# An antibody Fv against the acidic helical face of acyl carrier protein

The binder covers a largely helical surface of bacterial acyl carrier protein, where a strip of hydrophobic side chains lies among aspartates and glutamates. All structures and binding outcomes described here are computed predictions, and none comes from an experiment.

Target sequence: MDRNDVSSTVFECLAAVLEIDASTISESQRFAEDLDADSIALVEFVFDLEEQFRKSAGDFAVNDDDLAELKTVGSVVDYVHAALSK

Starting Fv: VH: QVQLQQSGAELVRPGTSVKVSCKASGYTSKLFLSEWIKQRPGQGLEWIGVIDLLDGDANYNEKFRVKATLTADKSSSTAYMQLSSLTSDDSAVYFCARWPFDYWGQGTLVTVSA VL: DIVMTQAAPSVPVTPGESVSISCRSSKSPVGSNGNSFLFWFLQRPGQSPQVLIYRISERASGVPDRFSGSGSGTAFTLRISRVEAEDVGVYYCMQKSRRPRTFGSGTRLEIK

A model of the two together, with the target as the first chain:
């Protein structure tokens, strides 16, 4: 799955969870400071990402400890892309 | 094999409080949202709120913001819901569930009777 | 709050026939081009609800393919093909929101 496909899926998941238009999202945005995402929204987002990427990649999960270090949308795209690349 | 085990039925008097527990087991991720739902006899489902078991952050349906208090004990993987100033309208079955609602507790019947 | 309306409180059906259960929301997200978190649940008598459909049309694990969901905007449908006796119960739609999550009023499926 190339990075553009990963980015598109991440943006759609995040837009749905935050109830915003995906076109307003950019990779530089920070979850807390720029998107006003709380911890509940971020957990919902992680579960949705895992569900969406399991459909295309089979077995996929976000490591709980890594999640705390992912501060921007772009960092999540990079994380997922790296995890899906072997 | 995720299981949500709720505390037993409660028969209580108006004006008192009650605390319902929901113990989670059989899961591997520390990310867990505990969802709380009310169902009065013969009626539909109402969402009360959600609590993050990891950090104790909670969001409430405004209708229940004064009535219900959600708390979490991370070490025991248990969420609690306290209902205060009980009236007959609070008589219901209360469910806990895990986001995204793939696992549900068995329900706790609360009966408020004079 | 978003009001979820299930216009039919009950639907009688003969085993082997197909049925559709409707759900309508009072608002749709403005500017949303993606999926809505629209769930369908079955609650059998005396049991906890169980999820059938996730994200409008995605079946939960273990749910037979004779259950299908569809819809967009404010109108959503659960279709049950070849209804079986085990399908008896109350069906609820639910929308997820950072505002309160809200359930439809329920539609009881009755076998004749």
């Amino acid at each position: 799955m190339d990075r553009n496909d990963v980015s598109s899926t991440v943006f759609e998941c995040l837009a749905a969870v935050l109830e915003i238009d995906a076109s307003t999202i950019s990779e530089s945005q920070r979850f807390a400071e720029d998107l006003d995402a709380d911890s509940i929204a971020l957990v919902e987002f992680v579960f949705d990402l895992e569900e969406q990427f399991r459909k295309s990649a089979g077995d996929f999960a976000v490591n709980d400890d890594d999640l705390a270090e992912l501060k921007t949308v772009g960092s999540v795209v990079d994380y997922v892309h790296a995890a899906l690349s072997k | 094999q995720v299981q949500l085990q709720q505390s037993g039925a409660e028969l209580v008097r108006p004006g008192t409080s009650v605390k319902v527990s929901c113990k989670a087991s059989g899961y591997t991720s520390k990310l867990f949202l505990s969802e709380w739902i009310k169902q009065r006899p013969g009626q539909g489902l109402e969402w009360i709120g959600v609590i993050d078991l990891l950090d104790g952050d909670a969001n409430y349906n405004e209708k229940f913001r004064v009535k219900a208090t959600l708390t979490a004990d991370k070490s025991s993987s248990t969420a609690y819901m306290q209902l205060s100033s009980l009236t007959s309208d609070d008589s219901a079955v209360y469910f806990c569930a895990r986001w995204p609602f793939d696992y549900w507790g068995q329900g706790t019947l609360v009966t408020v009777s004079a | 709050d978003i009001v979820m309306t299930q216009a039919a409180p009950s639907v009688p059906v003969t085993p082997g026939e197909s049925v559709s259960i409707s759900c309508r929301s009072s608002k749709s997200p403005v500017g949303s081009n993606g999926n809505s978190f629209l769930f369908w649940f079955l609650q059998r008598p005396g049991q906890s609800p169980q999820v059938l459909i996730y994200r409008i049309s995605e079946r939960a694990s273990g749910v037979p393919d004779r259950f299908s969901g569809s819809g967009s905007g404010t109108a959503f449908t659960l279709r049950i093909s070849r209804v079986e006796a085990e399908d008896v119960g109350v069906y609820y739609c639910m929308q997820k929101s950072r505002r309160p999550r809200t359930f439809g009023s329920g539609t009881r499926l009755e076998i004749k």

Binder residues carry the prefix H: (heavy chain) or L: (light chain) and are numbered sequentially along each chain; unprefixed residues belong to the target. Each candidate is built on the running best, initially the starting Fv.

## 1. Light-chain positions 29 and 58

The first candidate is L:Pro29Leu + L:Glu58Asp. The proline makes no lasting target contact; the CDR-L2 glutamate pairs with Lys55 but lies near the like-charged Glu51. When these substitutions are introduced, predicted binding weakens.

The aspartate keeps both relationships and the leucine stays uninvolved. Contacts with Val17 and Glu19 lapse elsewhere, with no obvious local cause.

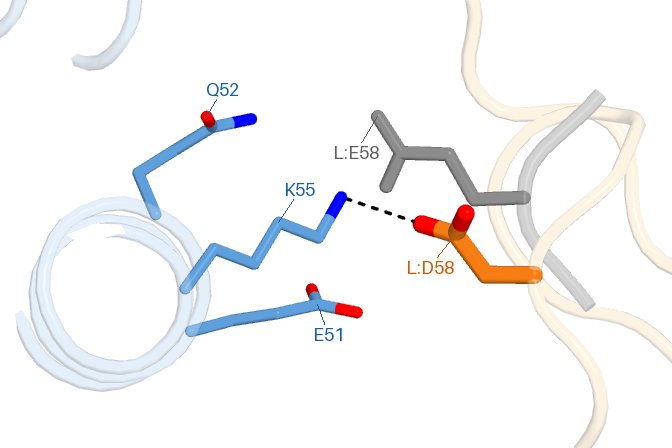
L:Glu58Asp near Glu51 and Lys55, with the old side chain gray, the new one orange and target residues blue. The close-ups each come from a single predicted structure, whose polar contacts are dashed; the text goes by what most predictions agree on, which may be fewer bonds.

## 2. Heavy-chain position 31 and outer loops

In H:Leu31Lys + H:Asp55His + H:Ala58Met + L:Arg98Tyr, the original leucine of CDR-H1 rests against Val43, Val46 and Leu67. H:Asp55 hydrogen-bonds to Ser39, H:Ala58 grazes Ile40, and the L:Arg98 backbone bonds to Glu19. Predicted binding goes down.

The lysine reaches Asp64 but gives up Leu67, and the histidine and tyrosine lose their predecessors' hydrogen bonds. A new salt bridge apparently cannot offset these losses.

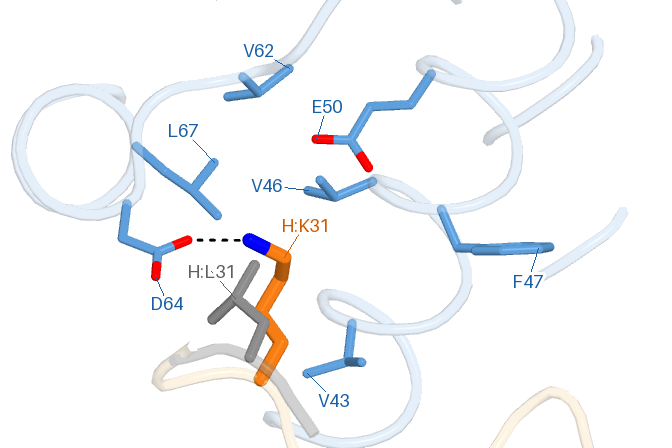
H:Leu31Lys among Val43, Val46, Asp64 and Leu67.

## 3. The Ile40 and Val43 patch

H:Leu33Tyr + L:Glu58Ser replaces a CDR-H1 leucine lying against Ile40 and Val43, along with the partner of Lys55. The target is expected to associate far less readily with this variant.

No reliable binding geometry emerges. Tyrosine may crowd the aliphatic patch, and serine cannot form a salt bridge, but their effects are inseparable here.

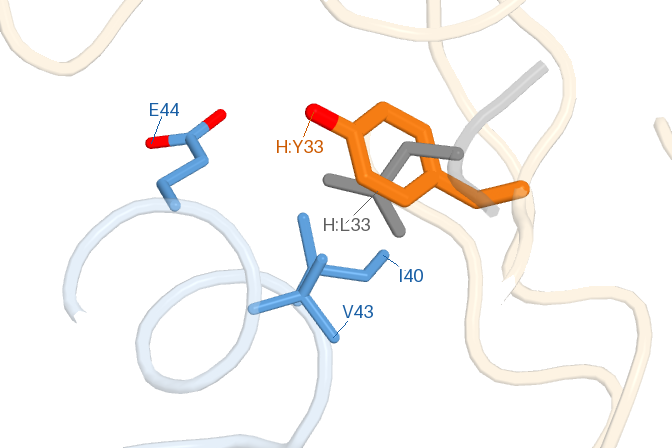
H:Leu33Tyr beside Ile40, Val43 and Glu44.

## 4. The CDR-H3 aromatic

H:Ser34Ala + H:Trp99Tyr changes a noncontacting serine and the tryptophan that covers Glu44 and Phe47. With both introduced, predicted binding is essentially unchanged, and the running best stands.

Tyrosine covers the same residues and hydrogen-bonds to Asp48, while bonds to Ser39 and Glu19 disappear elsewhere. A smaller aromatic ring seems acceptable here.

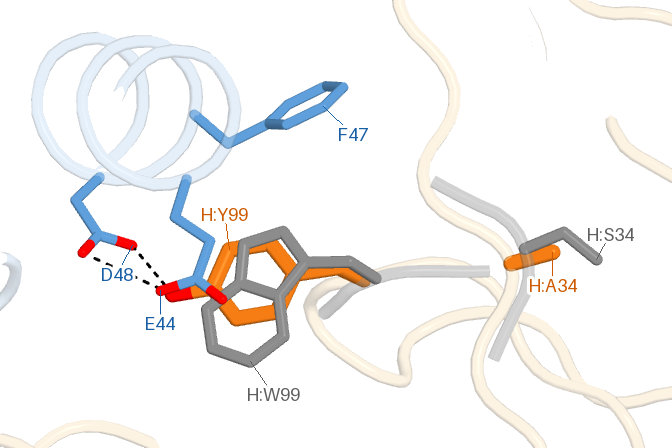
H:Trp99Tyr and H:Ser34Ala, with Glu44, Phe47 and Asp48.

## 5. Polar contacts to Asp64 and Ser39

H:Ser29Ala + H:Asp55Asn alters the hydrogen-bond partners of Asp64 and Ser39, respectively. Computed binding falls sharply.

Asparagine still bonds to Ser39, but alanine has no hydroxyl to offer Asp64, and H:Leu31 loses Val46. The serine may help position CDR-H1, although the lost charge at H:55 could also matter.

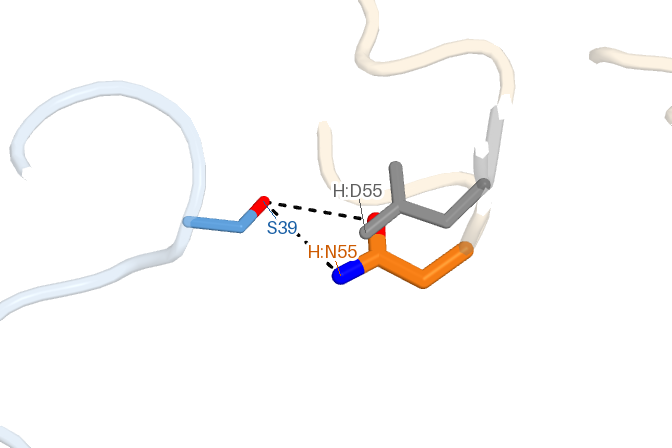
H:Asp55Asn beside Ser39.

## 6. Heavy-chain positions 30, 31 and 58, with CDR-L3

Next comes H:Lys30Gln + H:Leu31Val + H:Ala58Trp + L:Arg98Gly. The lysine pairs with Asp65 and bonds to Asp64 through its backbone; the others touch the Val43 patch, Ile40 and Glu19, respectively. This variant is predicted to associate less readily.

The binder shifts on the target. Glutamine loses the lysine's bonds, valine reaches only Val43, glycine leaves Glu19, and tryptophan finds little to touch. The loosened CDR-H1 plausibly contributes.

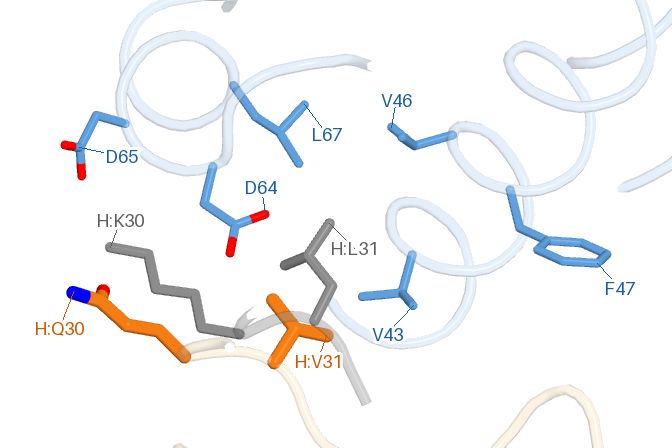
H:Leu31Val and H:Lys30Gln near Val43, Val46, Asp64 and Asp65.

## 7. Hydrophobic residues in both chains

H:Leu33Ile + H:Trp99Met + L:Phe37Arg + L:Tyr54Phe changes the residues covering Ile40 and Phe47, the CDR-L1 ring against Ala16, Val17 and Asp48, and a framework tyrosine against Glu51. Their introduction weakens modelled binding.

Isoleucine and methionine retain their predecessors' contacts. Arginine pairs with Asp48 but abandons Ala16 and Val17, and L:Phe54 only brushes Glu51. Lost packing probably outweighs the added charge pair.

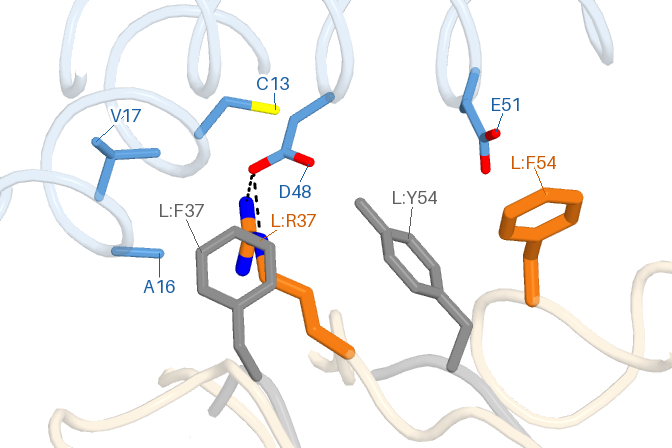
L:Phe37Arg and L:Tyr54Phe with Ala16, Val17, Asp48 and Glu51.

## 8. Heavy-chain positions 29 and 31

H:Ser29Asn + H:Leu31Ala replaces the serine bonded to Asp64 and the leucine spanning Val43, Val46 and Leu67. Predicted binding drops.

Asparagine, though polar, does not reproduce the hydrogen bond, and alanine touches only Val43. Geometry and reach both appear to matter.

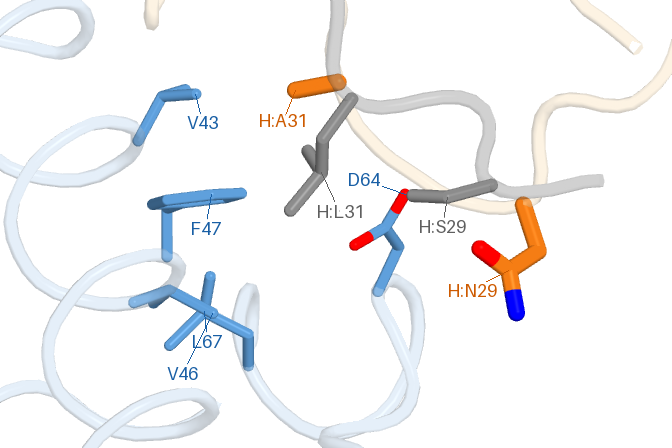
H:Leu31Ala and H:Ser29Asn near Val43, Val46, Asp64 and Leu67.

## 9. Around Ile40, Asp64 and Glu19

In H:Ser29Gly + H:Leu33Val + H:Val50Thr + L:Arg98His, the outgoing serine and arginine bond to Asp64 and Glu19, while the leucine and valine both contact Ile40. The target is expected to associate less readily with this candidate.

The new valine and threonine preserve the packing contacts, but both hydrogen bonds vanish, making the polar losses the more visible explanation.

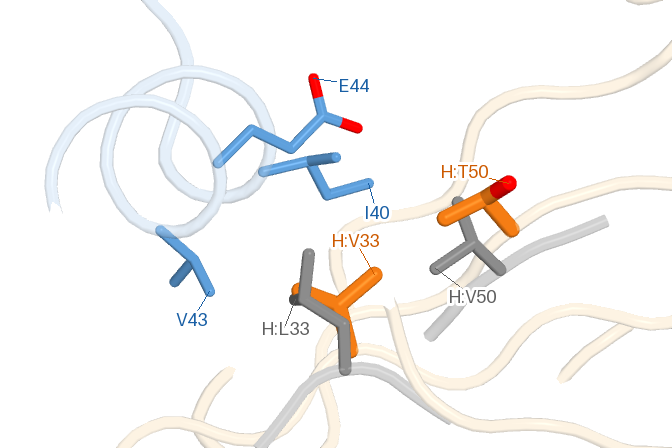
H:Leu33Val and H:Val50Thr beside Ile40 and Val43.

## 10. The leucine pair and light-chain cations

H:Leu31Gly + H:Leu33Phe + L:Arg55Tyr + L:Lys96Leu changes both leucines on Val43, the arginine paired with Asp48, and the lysine that binds Glu44 and the Val17 backbone. With these introduced, predicted binding is greatly weakened.

The complex cannot be placed with confidence. Reshaping the hydrophobic contact while removing cations from an acidic interface probably disrupts too much at once.

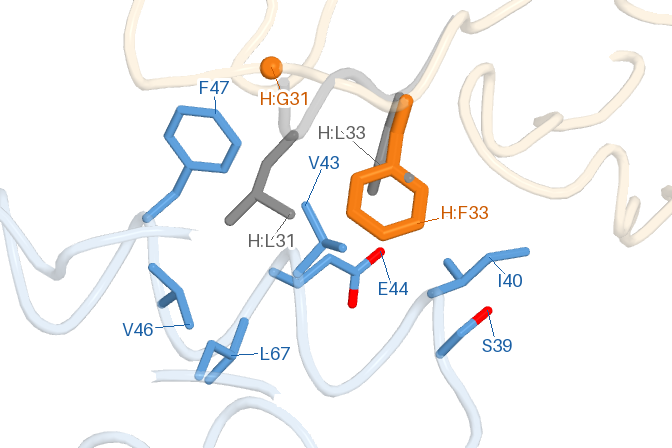
H:Leu33Phe and H:Leu31Gly, overlaid on the earlier design's pose, near Ile40, Val43 and Val46.

## 11. The leucine pair and CDR-L3

H:Leu31Phe + H:Leu33Met + L:Ser97Gly + L:Arg101Leu alters the same leucines, a serine skimming Glu19, and an arginine paired with Glu44. Computed binding is far lower.

Again the geometry is uncertain. Added bulk in CDR-H1 and the missing positive charge are both plausible causes.

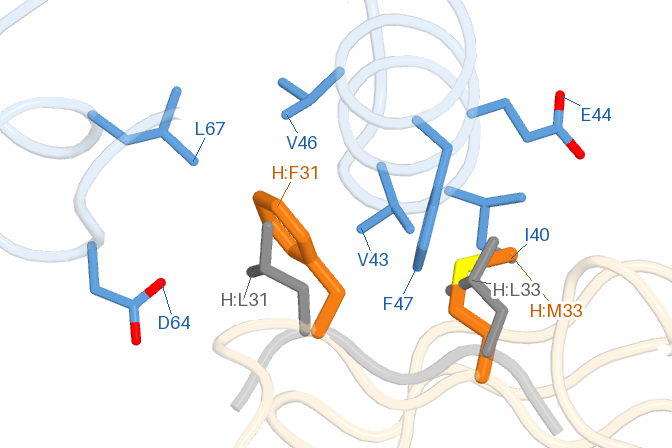
H:Leu31Phe and H:Leu33Met with Ile40, Val43, Val46 and Leu67.

## 12. The leucine pair alone

H:Leu31Phe + H:Leu33Ile changes only the residues covering Ile40, Val43, Val46 and Leu67. This variant is predicted to associate much less readily.

Isoleucine keeps Ile40 and Val43, but phenylalanine merely grazes Val43, and neighboring H:Ser29 and H:Lys30 lose their bonds to Asp64. The ring seems to fit poorly and disturb the loop; hydrophobicity alone is apparently insufficient.

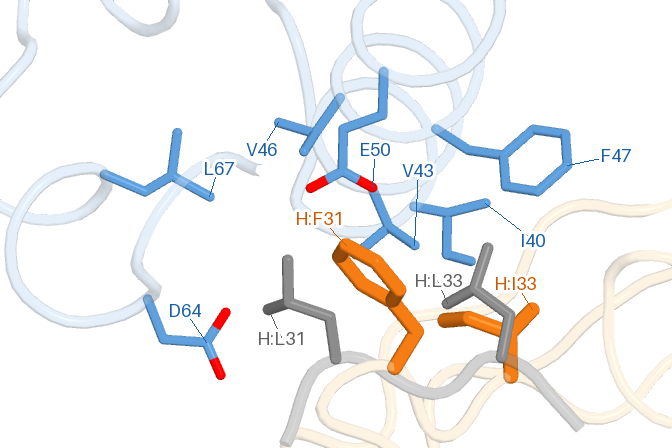
H:Leu31Phe and H:Leu33Ile near Ile40, Val43, Val46 and Asp64.

## 13. CDR-H2 and light-chain position 37

H:Val50Phe + H:Asp55Gln + H:Asn59Met + L:Phe37Tyr replaces a valine against Ile40, an aspartate bonded to Ser39, an asparagine touching Asp38 and Ile40, and the ring over Ala16 and Val17. Their introduction severely weakens predicted binding.

No dependable arrangement is found. Every replacement is larger, so crowding is possible, but the culprit is unknown.

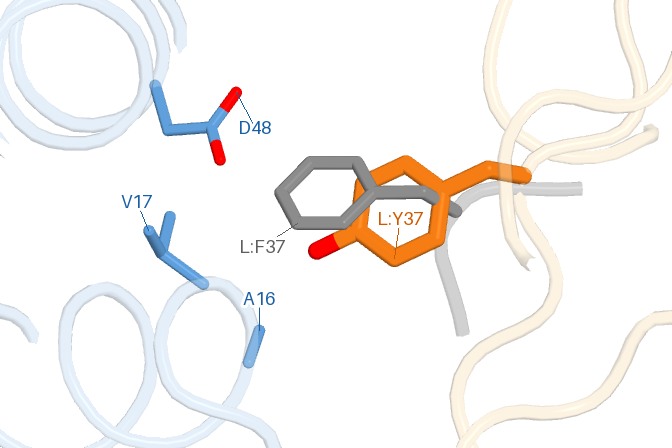
L:Phe37Tyr beside Ala16, Val17 and Asp48.

## 14. The light-chain loops and heavy-chain position 59

In H:Asn59Met + L:Phe37Leu + L:Glu58Tyr + L:Arg98Ser, the original residues engage Asp38, the Ala16 patch, Lys55 and Glu19, respectively. Modelled binding declines.

Methionine keeps Ile40 but loses Asp38, leucine makes only glancing contacts, and serine loses the Glu19 bond. Tyrosine hydrogen-bonds to Lys55, and new salt bridges form elsewhere, yet these apparently fail to compensate.

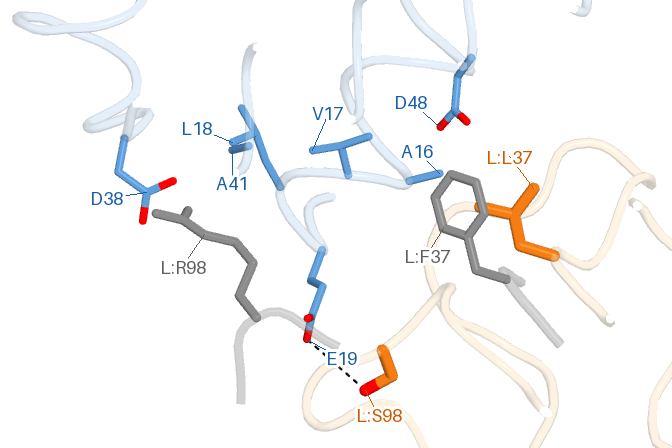
L:Phe37Leu and L:Arg98Ser with Ala16, Val17, Glu19 and Asp48.

## 15. Partners of Ser39, Ala16 and Glu44

H:Asp52Thr + H:Ala58Phe + L:Phe37Trp + L:Arg101Lys changes residues that bond to Ser39, graze Ile40, cover Ala16 and Val17, and pair with Glu44, respectively. The target is expected to associate less readily with this variant.

All the replacements touch the target only lightly. Lysine keeps the charge but loses the salt bridge, and tryptophan misses Val17, suggesting that chemical similarity does not ensure fit.

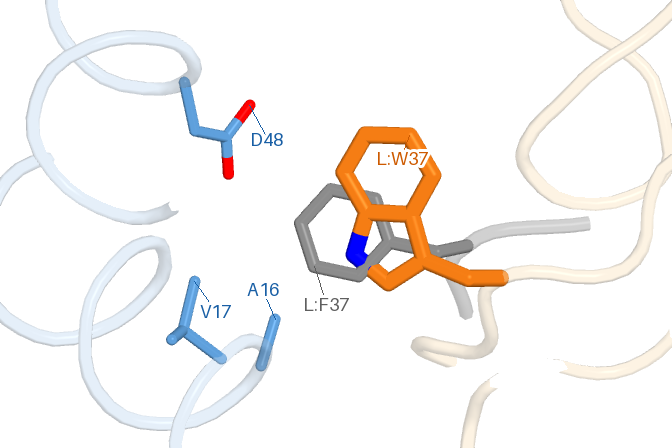
L:Phe37Trp near Ala16, Val17 and Asp48.

## 16. CDR-H2, CDR-L1 and CDR-L2

H:Asp52Asn + H:Leu54Glu + L:Gly31Thr + L:Glu58Asp changes a partner of Ser39, a leucine and a glycine without lasting contacts, and the glutamate near Glu51 and Lys55. When these are introduced, predicted binding improves, and the candidate becomes the running best.

Asparagine retains Ser39, H:Glu54 stays clear of the target, and threonine adds packing against Ala16. L:Asp58 holds Lys55 without approaching Glu51. Extra packing and reduced repulsion may both help, though L:Glu58Asp also appeared in the first candidate, where predicted binding fell.

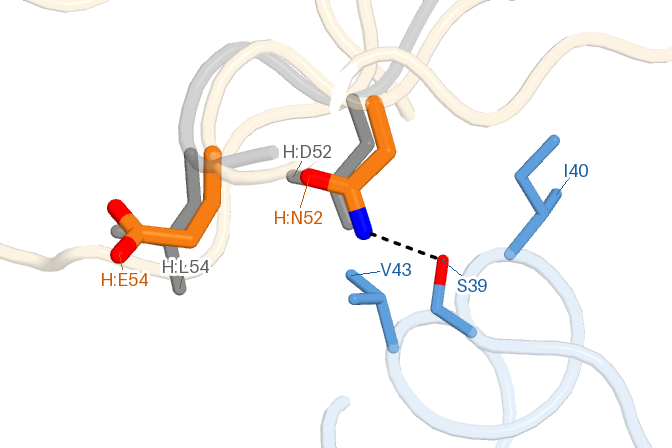
H:Asp52Asn and H:Leu54Glu near Ser39, Ile40 and Val43.

## 17. Light-chain positions 99 and 100

L:Arg99Lys + L:Pro100Ser alters CDR-L3, where the arginine skims Glu19 and Ala41 and the proline has no lasting contact. Predicted binding rises over the running best, and both substitutions are kept.

Lysine forms a salt bridge with Asp38, which H:Asn59 releases. L:Arg98 gains a bond to the Leu18 backbone, L:Ser32 bonds to Asp21, H:Arg98 meets Phe47, and H:Glu35 no longer lies close to Glu44. Serine makes no lasting contact, but removing proline may let the loop settle differently.

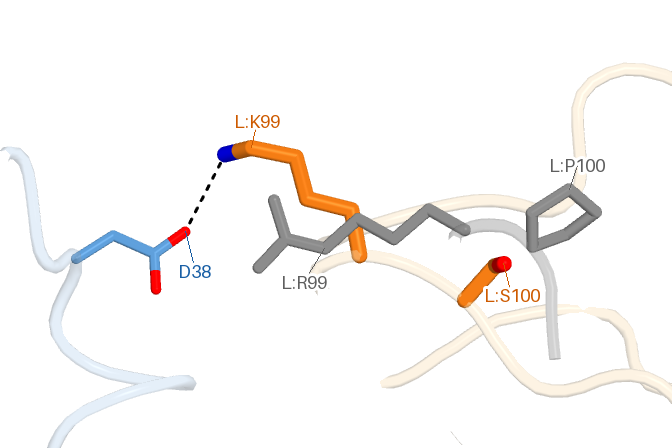
L:Arg99Lys and L:Pro100Ser near Asp38, with the previous binder overlaid on the new pose.

## What this target wants from a binder

The overall best combines the substitutions of candidates 16 and 17. It is predicted to bind far better than the starting Fv, with a confidently modelled interface.

Final Fv: VH: QVQLQQSGAELVRPGTSVKVSCKASGYTSKLFLSEWIKQRPGQGLEWIGVINLEDGDANYNEKFRVKATLTADKSSSTAYMQLSSLTSDDSAVYFCARWPFDYWGQGTLVTVSA VL: DIVMTQAAPSVPVTPGESVSISCRSSKSPVTSNGNSFLFWFLQRPGQSPQVLIYRISDRASGVPDRFSGSGSGTAFTLRISRVEAEDVGVYYCMQKSRKSRTFGSGTRLEIK

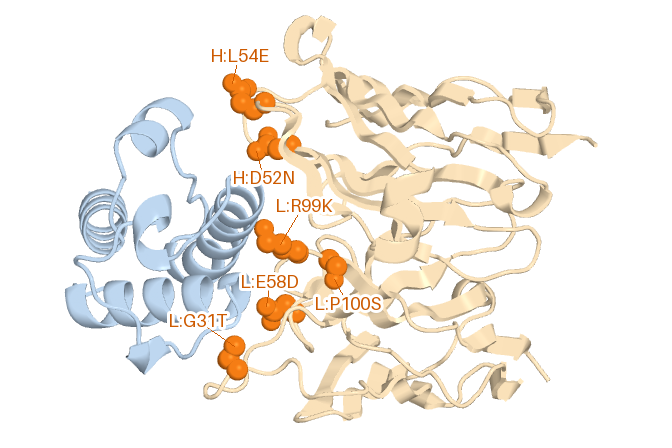
The final complex, with the target pale blue, the binder pale orange and the side chains that differ from the start as orange spheres.

The predictions favor medium-sized aliphatic residues over Ile40, Val43, Val46 and Leu67: leucine at H:31 and H:33, and valine at H:50. Phe47 suits an aromatic at H:99, either tryptophan or apparently tyrosine, while Ala16 and Val17 are best covered by phenylalanine at L:37.

Around this core, they favor cations placed against acids: L:Lys96 and L:Arg101 at Glu44, L:Arg55 at Asp48, and L:Lys99 at Asp38. Lys55 takes an acidic partner at L:58, ideally clear of Glu51. Hydrogen bonds secure the edges, from H:Ser29 and the H:Lys30 backbone to Asp64, from H:Asn52 and H:Asp55 to Ser39, and from L:Arg98 to the backbone of Leu18, Leu35 and Asp36.

They argue against aromatic bulk at H:31 or H:33, shortening H:Leu31, removing the H:29 hydroxyl, neutralizing the light-chain cations, or trading packing for a salt bridge. Because substitutions always came in groups, these preferences remain inferences.